Nanobody variants against the phosphocarrier protein HPr

The target is the phosphocarrier protein HPr from Gammaproteobacteria: MTSQLKTNLSNTSLLKTPLLKTSVSCEVVNIKGLHARAAARIVTTANQFDSTVTVTHKENIAPANSLIKLLTLNAPKGSVLVFDSEGDDCMQVSEALKILVTSGFDE

The starting nanobody, numbered sequentially along its chain, is: QLQLVESGGGLVQAGGSMRLSCAASGTIKNVVMGWHRQAPGKQRELVAKIIGGVTLYDDSVKGRFTISRDNTKNTVYLQMNSLKVEDTAVYYCAATPVSITGETYWGQGTQVTVSS

Modelled complex:
Amino acid sequence: MTSQLKTNLSNTSLLKTPLLKTSVSCEVVNIKGLHARAAARIVTTANQFDSTVTVTHKENIAPANSLIKLLTLNAPKGSVLVFDSEGDDCMQVSEALKILVTSGFDE
Amino acid sequence: QLQLVESGGGLVQAGGSMRLSCAASGTIKNVVMGWHRQAPGKQRELVAKIIGGVTLYDDSVKGRFTISRDNTKNTVYLQMNSLKVEDTAVYYCAATPVSITGETYWGQGTQVTVSS
């Protein structure tokens, strides 16, 4: 369906259709897990991009821009983190965060 | 289509240092840039990659090699220190724009030879 047709059929539909959301899962591999320095790296990485990012561990959710809330996730080595990103650069921030976790938070 | 040109390879003695450069024909902002290497008779393997200030290194080079980028020059670098004979390979620059297709563009490669 072309964007012109969708726009003409909807009073509110002016959205462009590159991917606006992405979800990626990553396993924590560093010995200390998601500790203070690791959480800070998530914050600084996410802040390089415009997309909004949330991080999920089990049933706990934290915004990627809050160090304190990230620490409440309690994610030791072996934990699976889910990064949900929304915005024009969501694929790029997701790839950066995937690489960060895979590197063991550069530890 | 992004074109990549590597430079900086050559002959170096073990324990020495060398810096490789990869000039891209377009912006590398928001592109996963990396270096791979292929030793004779072996498969091409990842050495290092970088996006958004985040880096990943193969364990064999961690602490000895540093990947960096200059977005204003569309250039990525590999600083190689404490070189070993087993680092001898053709080194390839790689660029993977982050997109649904995920196509990787490769340079032609530059030879690095480490002599004992």

Every structure and binding outcome described here comes from computation rather than experiment.

The first variant, G53D, leaves predicted binding essentially unchanged. In the binder's CDR2 loop, Gly53 only grazes HPr's Arg41 and Gln48, whereas Asp53 rests against Gln48 and makes a backbone hydrogen bond to it. The added contact brings no evident benefit, so the starting design remains the incumbent.

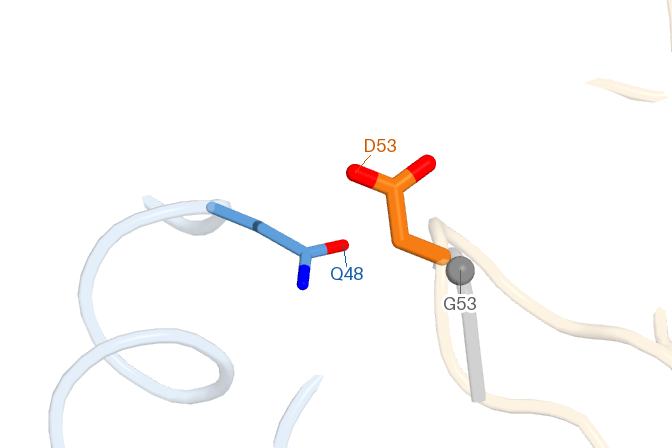
G53D beside target Gln48, with the old side chain gray, the new one orange and target residues blue. Only one of the repeated predictions is pictured each time, with dashes for its possible hydrogen bonds; the text follows the consensus of the predictions, so the two can differ.

I51G/G53H/V98L is predicted to weaken binding. It removes the CDR2 side chain lying against HPr's Glu95 and Ala96, adds bulk at 53, and lengthens the CDR3 valine that meets HPr's Met91, Gln92 and Glu95. No reliable pose emerges, and the swaps' effects cannot be separated.

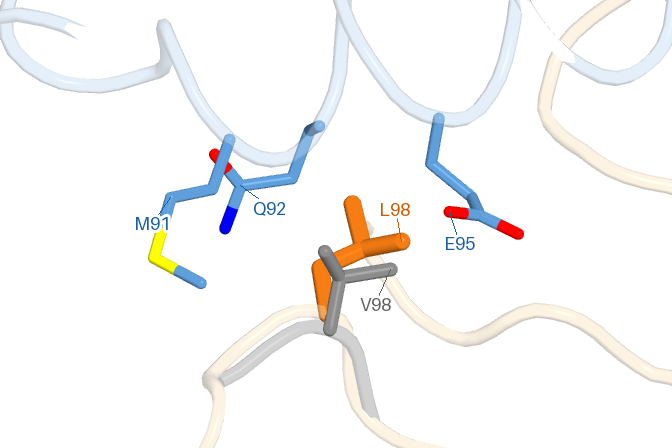
V98L overlaid on the incumbent's pose, with target Met91, Gln92 and Glu95.

V54W gives a predicted loss. The binder's Val54, in CDR2, nestles against Thr45, Ile99 and Leu100 on HPr's helices. The variant cannot be placed with confidence, plausibly because tryptophan is too large for this mostly nonpolar spot.

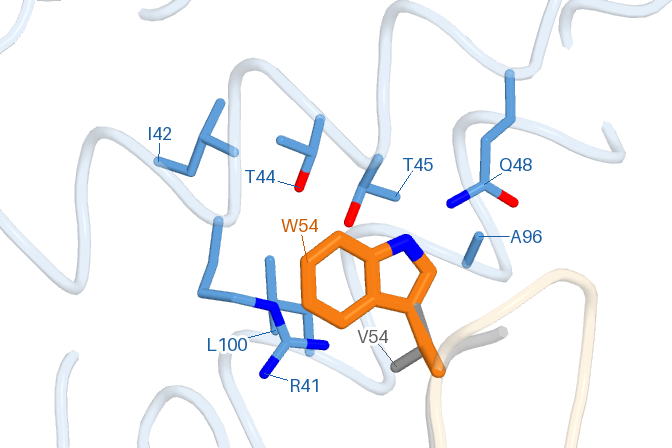
V54W overlaid on the incumbent's pose, with target residues including Thr45, Ala96 and Leu100.

A predicted loss also follows I51Y/V54L/T55I. Both Ile51 and Val54 of the binder grow, and its Thr55, which skims HPr's Ile99, Ser103 and Asp106, turns nonpolar. Crowding is possible, but there is no dependable structure to confirm it.

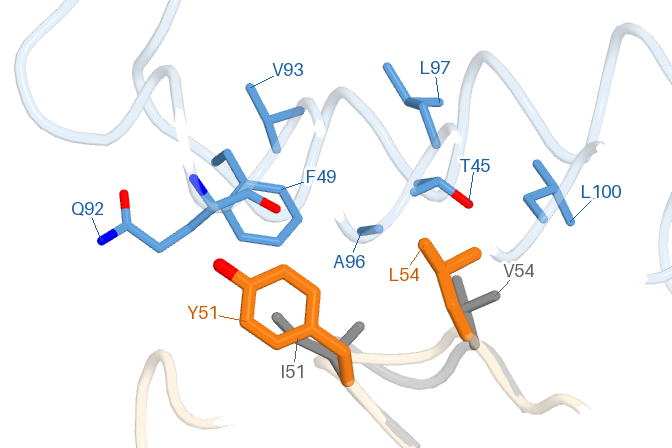
V54L and I51Y overlaid on the incumbent's pose, near target Thr45, Phe49, Ala96 and Leu100.

G52N/L56I/I100M is predicted to weaken binding. In the incumbent, Gly52 brushes HPr's Gln48, Leu56 lies against its Thr102 and Ser103, and Ile100 meets its Met91. The variant's placement is uncertain, so contacts cannot show which swap matters.

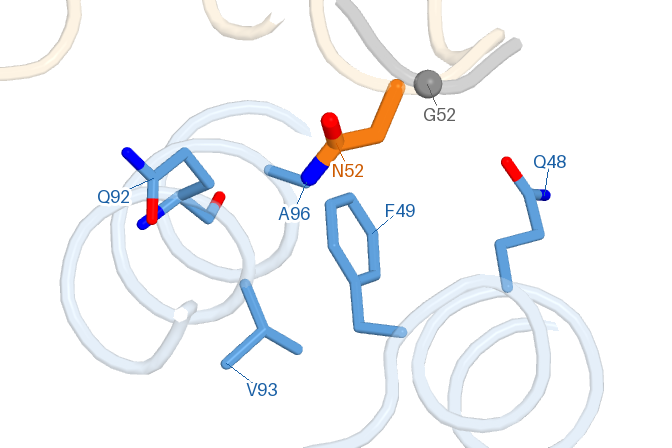
G52N overlaid on the incumbent's pose, near target Gln48, Phe49 and Ala96.

G52A brings a large predicted gain. Where glycine scarcely reaches HPr's Gln48, this CDR2 alanine makes a backbone hydrogen bond to it and packs against neighboring Phe49. The binder's Val32 also picks up target Ile99. The methyl group probably fills a small space and may steady the loop, since alanine allows fewer backbone shapes than glycine. This variant becomes the incumbent.

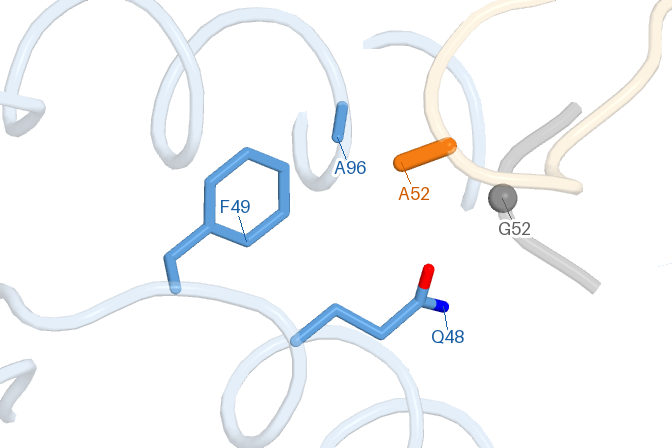
G52A with target Gln48, Phe49 and Ala96.

With A52I/T55H/I100F, the result is a large predicted loss. All three binder side chains grow, and no trustworthy pose results. Isoleucine may overfill the space beside HPr's Gln48 and Phe49, though either new ring could contribute.

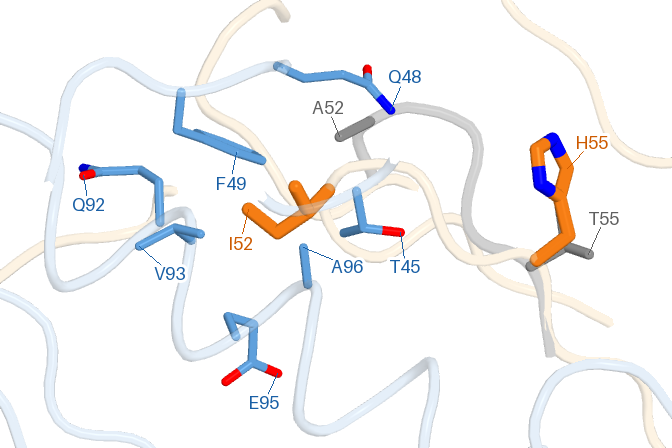
A52I and T55H overlaid on the incumbent's pose, near target Thr45, Gln48, Phe49 and Ala96.

I51F/L56Y/S99T is predicted to strengthen binding greatly. The binder's Phe51 keeps isoleucine's contacts with HPr's Glu95 and Ala96 and adds Gln92. Its Tyr56 covers target Thr102 and Ser103, where the incumbent's leucine meets only Ser103. In CDR3, Thr99 grazes target Met91 just as serine does. Broad aromatic rings lying along the helix are a likely explanation, although no swap is isolated. All three carry forward in the new incumbent.

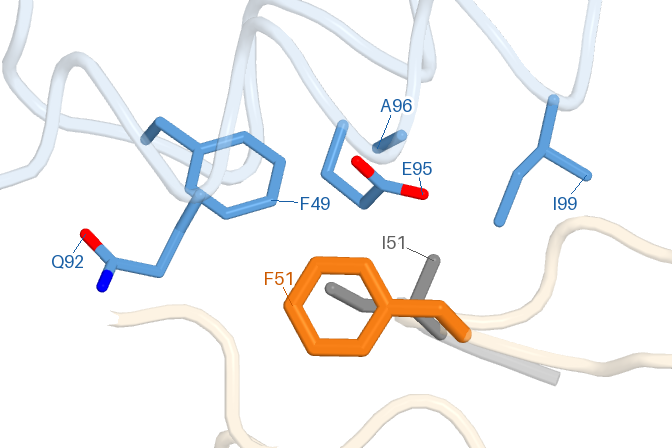
I51F with target Phe49, Gln92, Glu95, Ala96 and Ile99.

F51W/T55R/T99N produces a predicted loss. The binder's Trp51 adds a hydrogen bond to the backbone of HPr's Gln92 and reaches its Ile99, while binder Arg55 stays peripheral and Asn99 holds no lasting contact. Meanwhile, the binder's Val32 loses target Ile99, and its Val98 loses a backbone hydrogen bond to Gln92. The bigger ring may gain its contacts at its neighbors' expense.

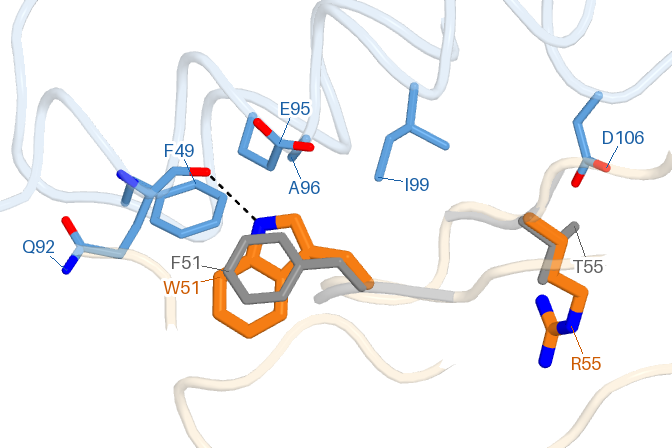
F51W and T55R with target residues including Gln92, Ile99 and Asp106.

V54A/T99P/I100T is predicted to weaken binding. Binder position 54 shifts from HPr's Ile99 and Leu100 to its Ala96 and Ile99. In CDR3, Pro99 still only skims target Met91, Thr100 trades Met91 for target Glu95, and Val98 loses its backbone hydrogen bond to target Gln92. Both loops may be seated less well.

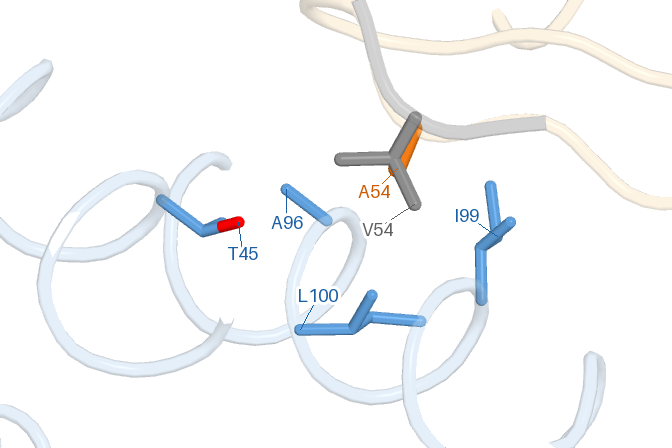
V54A, from the combined variant, with target Thr45, Ala96, Ile99 and Leu100.

V54A alone gives a large predicted loss. Alanine retains valine's partners, HPr's Ile99 and Leu100, but presumably buries less of their nonpolar surface, and the binder's Tyr56 loses target Thr102. The contacts do not explain why this swap fares worse alone than in the preceding combination.

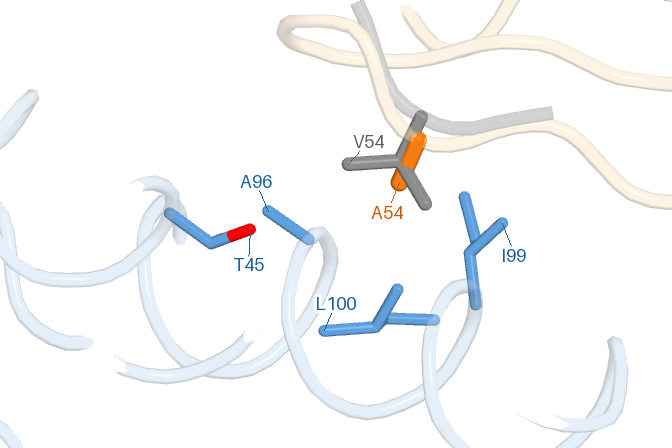
V54A alone, with target Thr45, Ala96, Ile99 and Leu100.

On its own, A52I is predicted to weaken binding sharply. Isoleucine still meets HPr's Phe49, but the backbone hydrogen bond to its Gln48 disappears. New contacts from binder Phe51 to target Ile99 and from binder Val54 to target Ala96 do not compensate. The branched side chain probably holds the backbone out of bonding position.

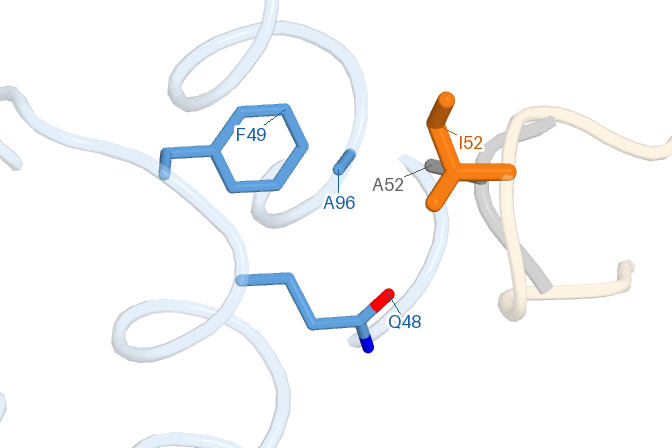
A52I with target Gln48, Phe49 and Ala96.

A large predicted loss accompanies F51Y/A52G/Y56F. The binder gains a hydroxyl at 51, loses one at 56, and gives up the methyl facing HPr's Phe49. Its pose is unresolved. Reverting to glycine is a reasonable suspect given the earlier G52A result, but the ring swaps may also matter.

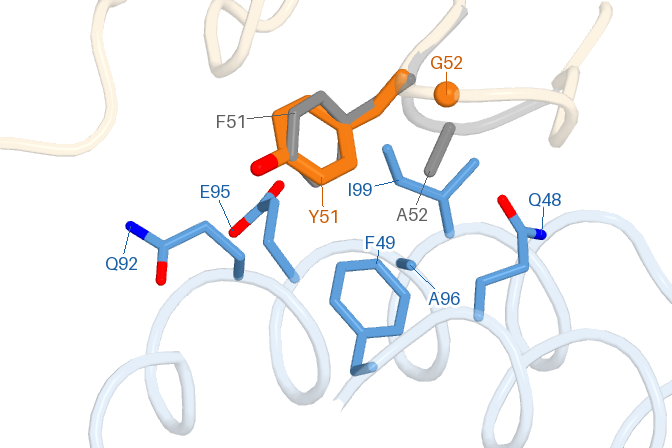
F51Y and A52G overlaid on the incumbent's pose, near target Gln48, Phe49, Gln92 and Glu95.

A52K/V54L/I100R is predicted to weaken binding substantially. Like isoleucine, the binder's Lys52 keeps HPr's Phe49 but forfeits the bond to its Gln48. Binder Leu54 retains valine's partners, Arg100 barely reaches target Met91, and Val32 loses target Ile99. Long, charged side chains seem poorly matched to these nonpolar neighbors, though neither is tested alone.

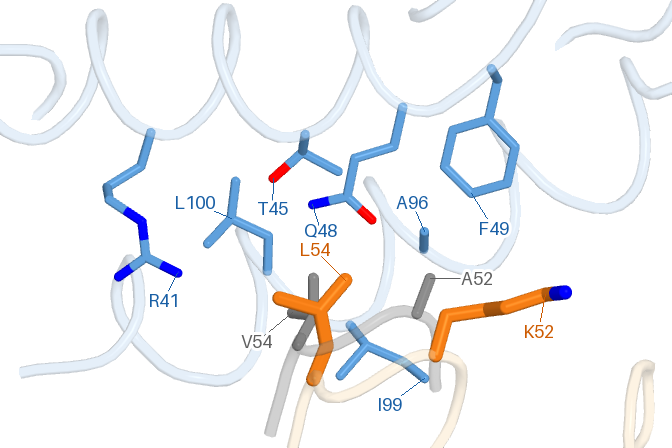
V54L and A52K with target residues including Gln48, Phe49, Ile99 and Leu100.

For N30L/A52L/G53E, the predicted loss is large. The swaps replace CDR1's Asn30, which leans on HPr's Gln92, enlarge binder position 52, and add charge at 53, where glycine has no consistent contact. No convincing pose appears, but excess bulk at 52 would fit the A52I result.

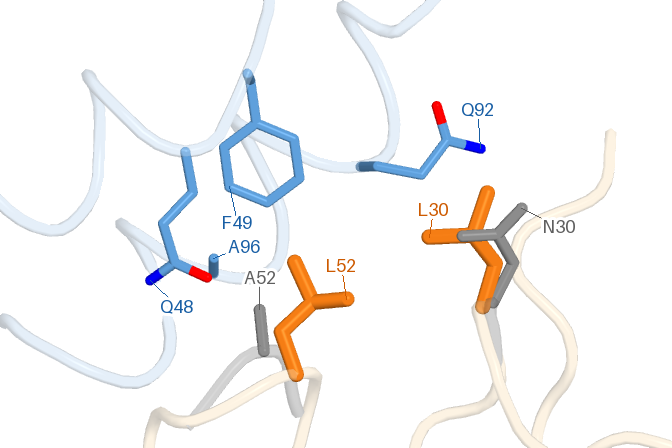
A52L and N30L overlaid on the incumbent's pose, with target Gln48, Phe49, Gln92 and Ala96.

V32W leads to a large predicted loss. Val32, in CDR1, sits against HPr's Glu95 and Ile99. With tryptophan the nanobody docks differently, and the new residue hydrogen-bonds to target Gln48 and rests on Phe49 instead. The ring probably cannot fit the original arrangement.

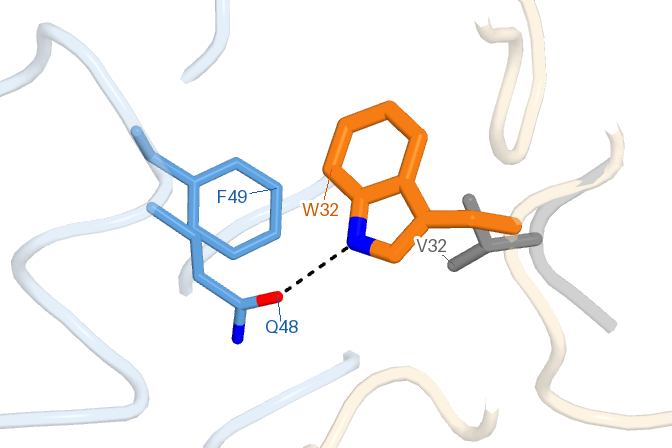
V32W with target Gln48 and Phe49, the old binder overlaid on the new pose.

K49V/F51G/T55G is predicted to weaken binding greatly. The binder's Lys49 and Thr55 touch HPr only lightly in the incumbent, whereas its Phe51 spans target Gln92, Glu95 and Ala96. Losing that ring is the likeliest cause, although combined swaps and an uncertain pose leave this unproven.

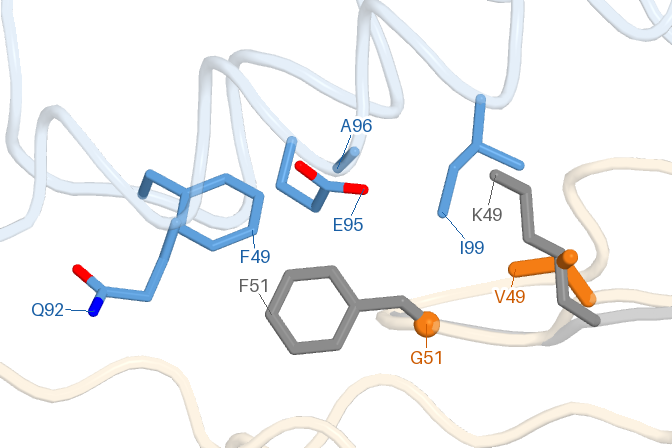
F51G and K49V overlaid on the incumbent's pose, near target Gln92, Glu95, Ala96 and Ile99.

V98T yields a predicted loss. Threonine at this CDR3 position keeps valine's contacts with HPr's Gln92 and Glu95, including the backbone hydrogen bond, and adds a side-chain bond to Gln92. However, it loses target Met91, and binder Tyr56 loses target Thr102. A hydroxyl must shed water to bond at an interface, so it may not repay the lost nonpolar packing.

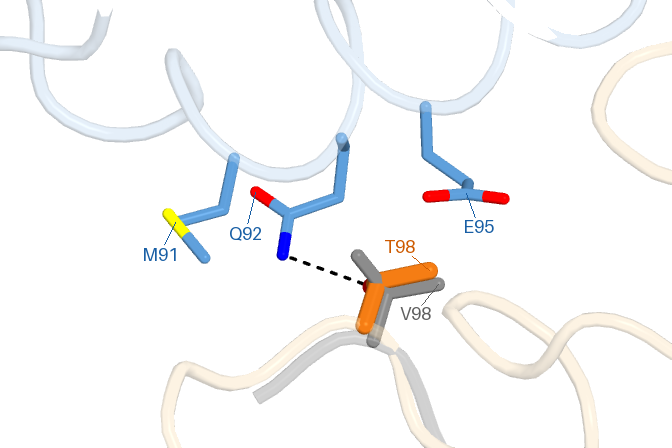
V98T with target Met91, Gln92 and Glu95.

The best design overall carries I51F/G52A/L56Y/S99T, with a confidently modelled interface and a large predicted gain over the start. Its sequence is: QLQLVESGGGLVQAGGSMRLSCAASGTIKNVVMGWHRQAPGKQRELVAKIFAGVTYYDDSVKGRFTISRDNTKNTVYLQMNSLKVEDTAVYYCAATPVTITGETYWGQGTQVTVSS

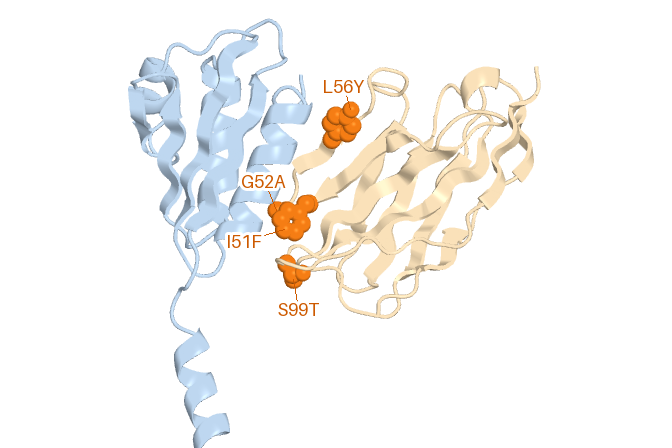
The whole final complex, with HPr pale blue, the nanobody pale orange and side chains that differ from the start as orange spheres.

The predictions favor a binder that lays closely fitting, mostly nonpolar side chains along HPr's helical surface from Met91 to Ser103 while reaching its Gln48 and Phe49. In CDR2, they favor alanine at 52, which touches target Phe49 yet permits the backbone bond to Gln48, and valine at 54 against target Ile99 and Leu100. Phenylalanine at binder position 51 and tyrosine at 56 suit the helix, although their benefit is seen only together and alongside S99T.

Around that core, the favored binder keeps Val32 against target Glu95 and Ile99, and Val98 against target Met91, with a backbone bond to Gln92. Its Asn30 and Ile100 also make contact, but neither is varied alone. The predictions argue against glycine or bulky residues at binder position 52, shrinking 54, tryptophan at 32 or 54, and making 98 polar. An extra hydrogen bond is not enough for a predicted gain when the surrounding packing suffers.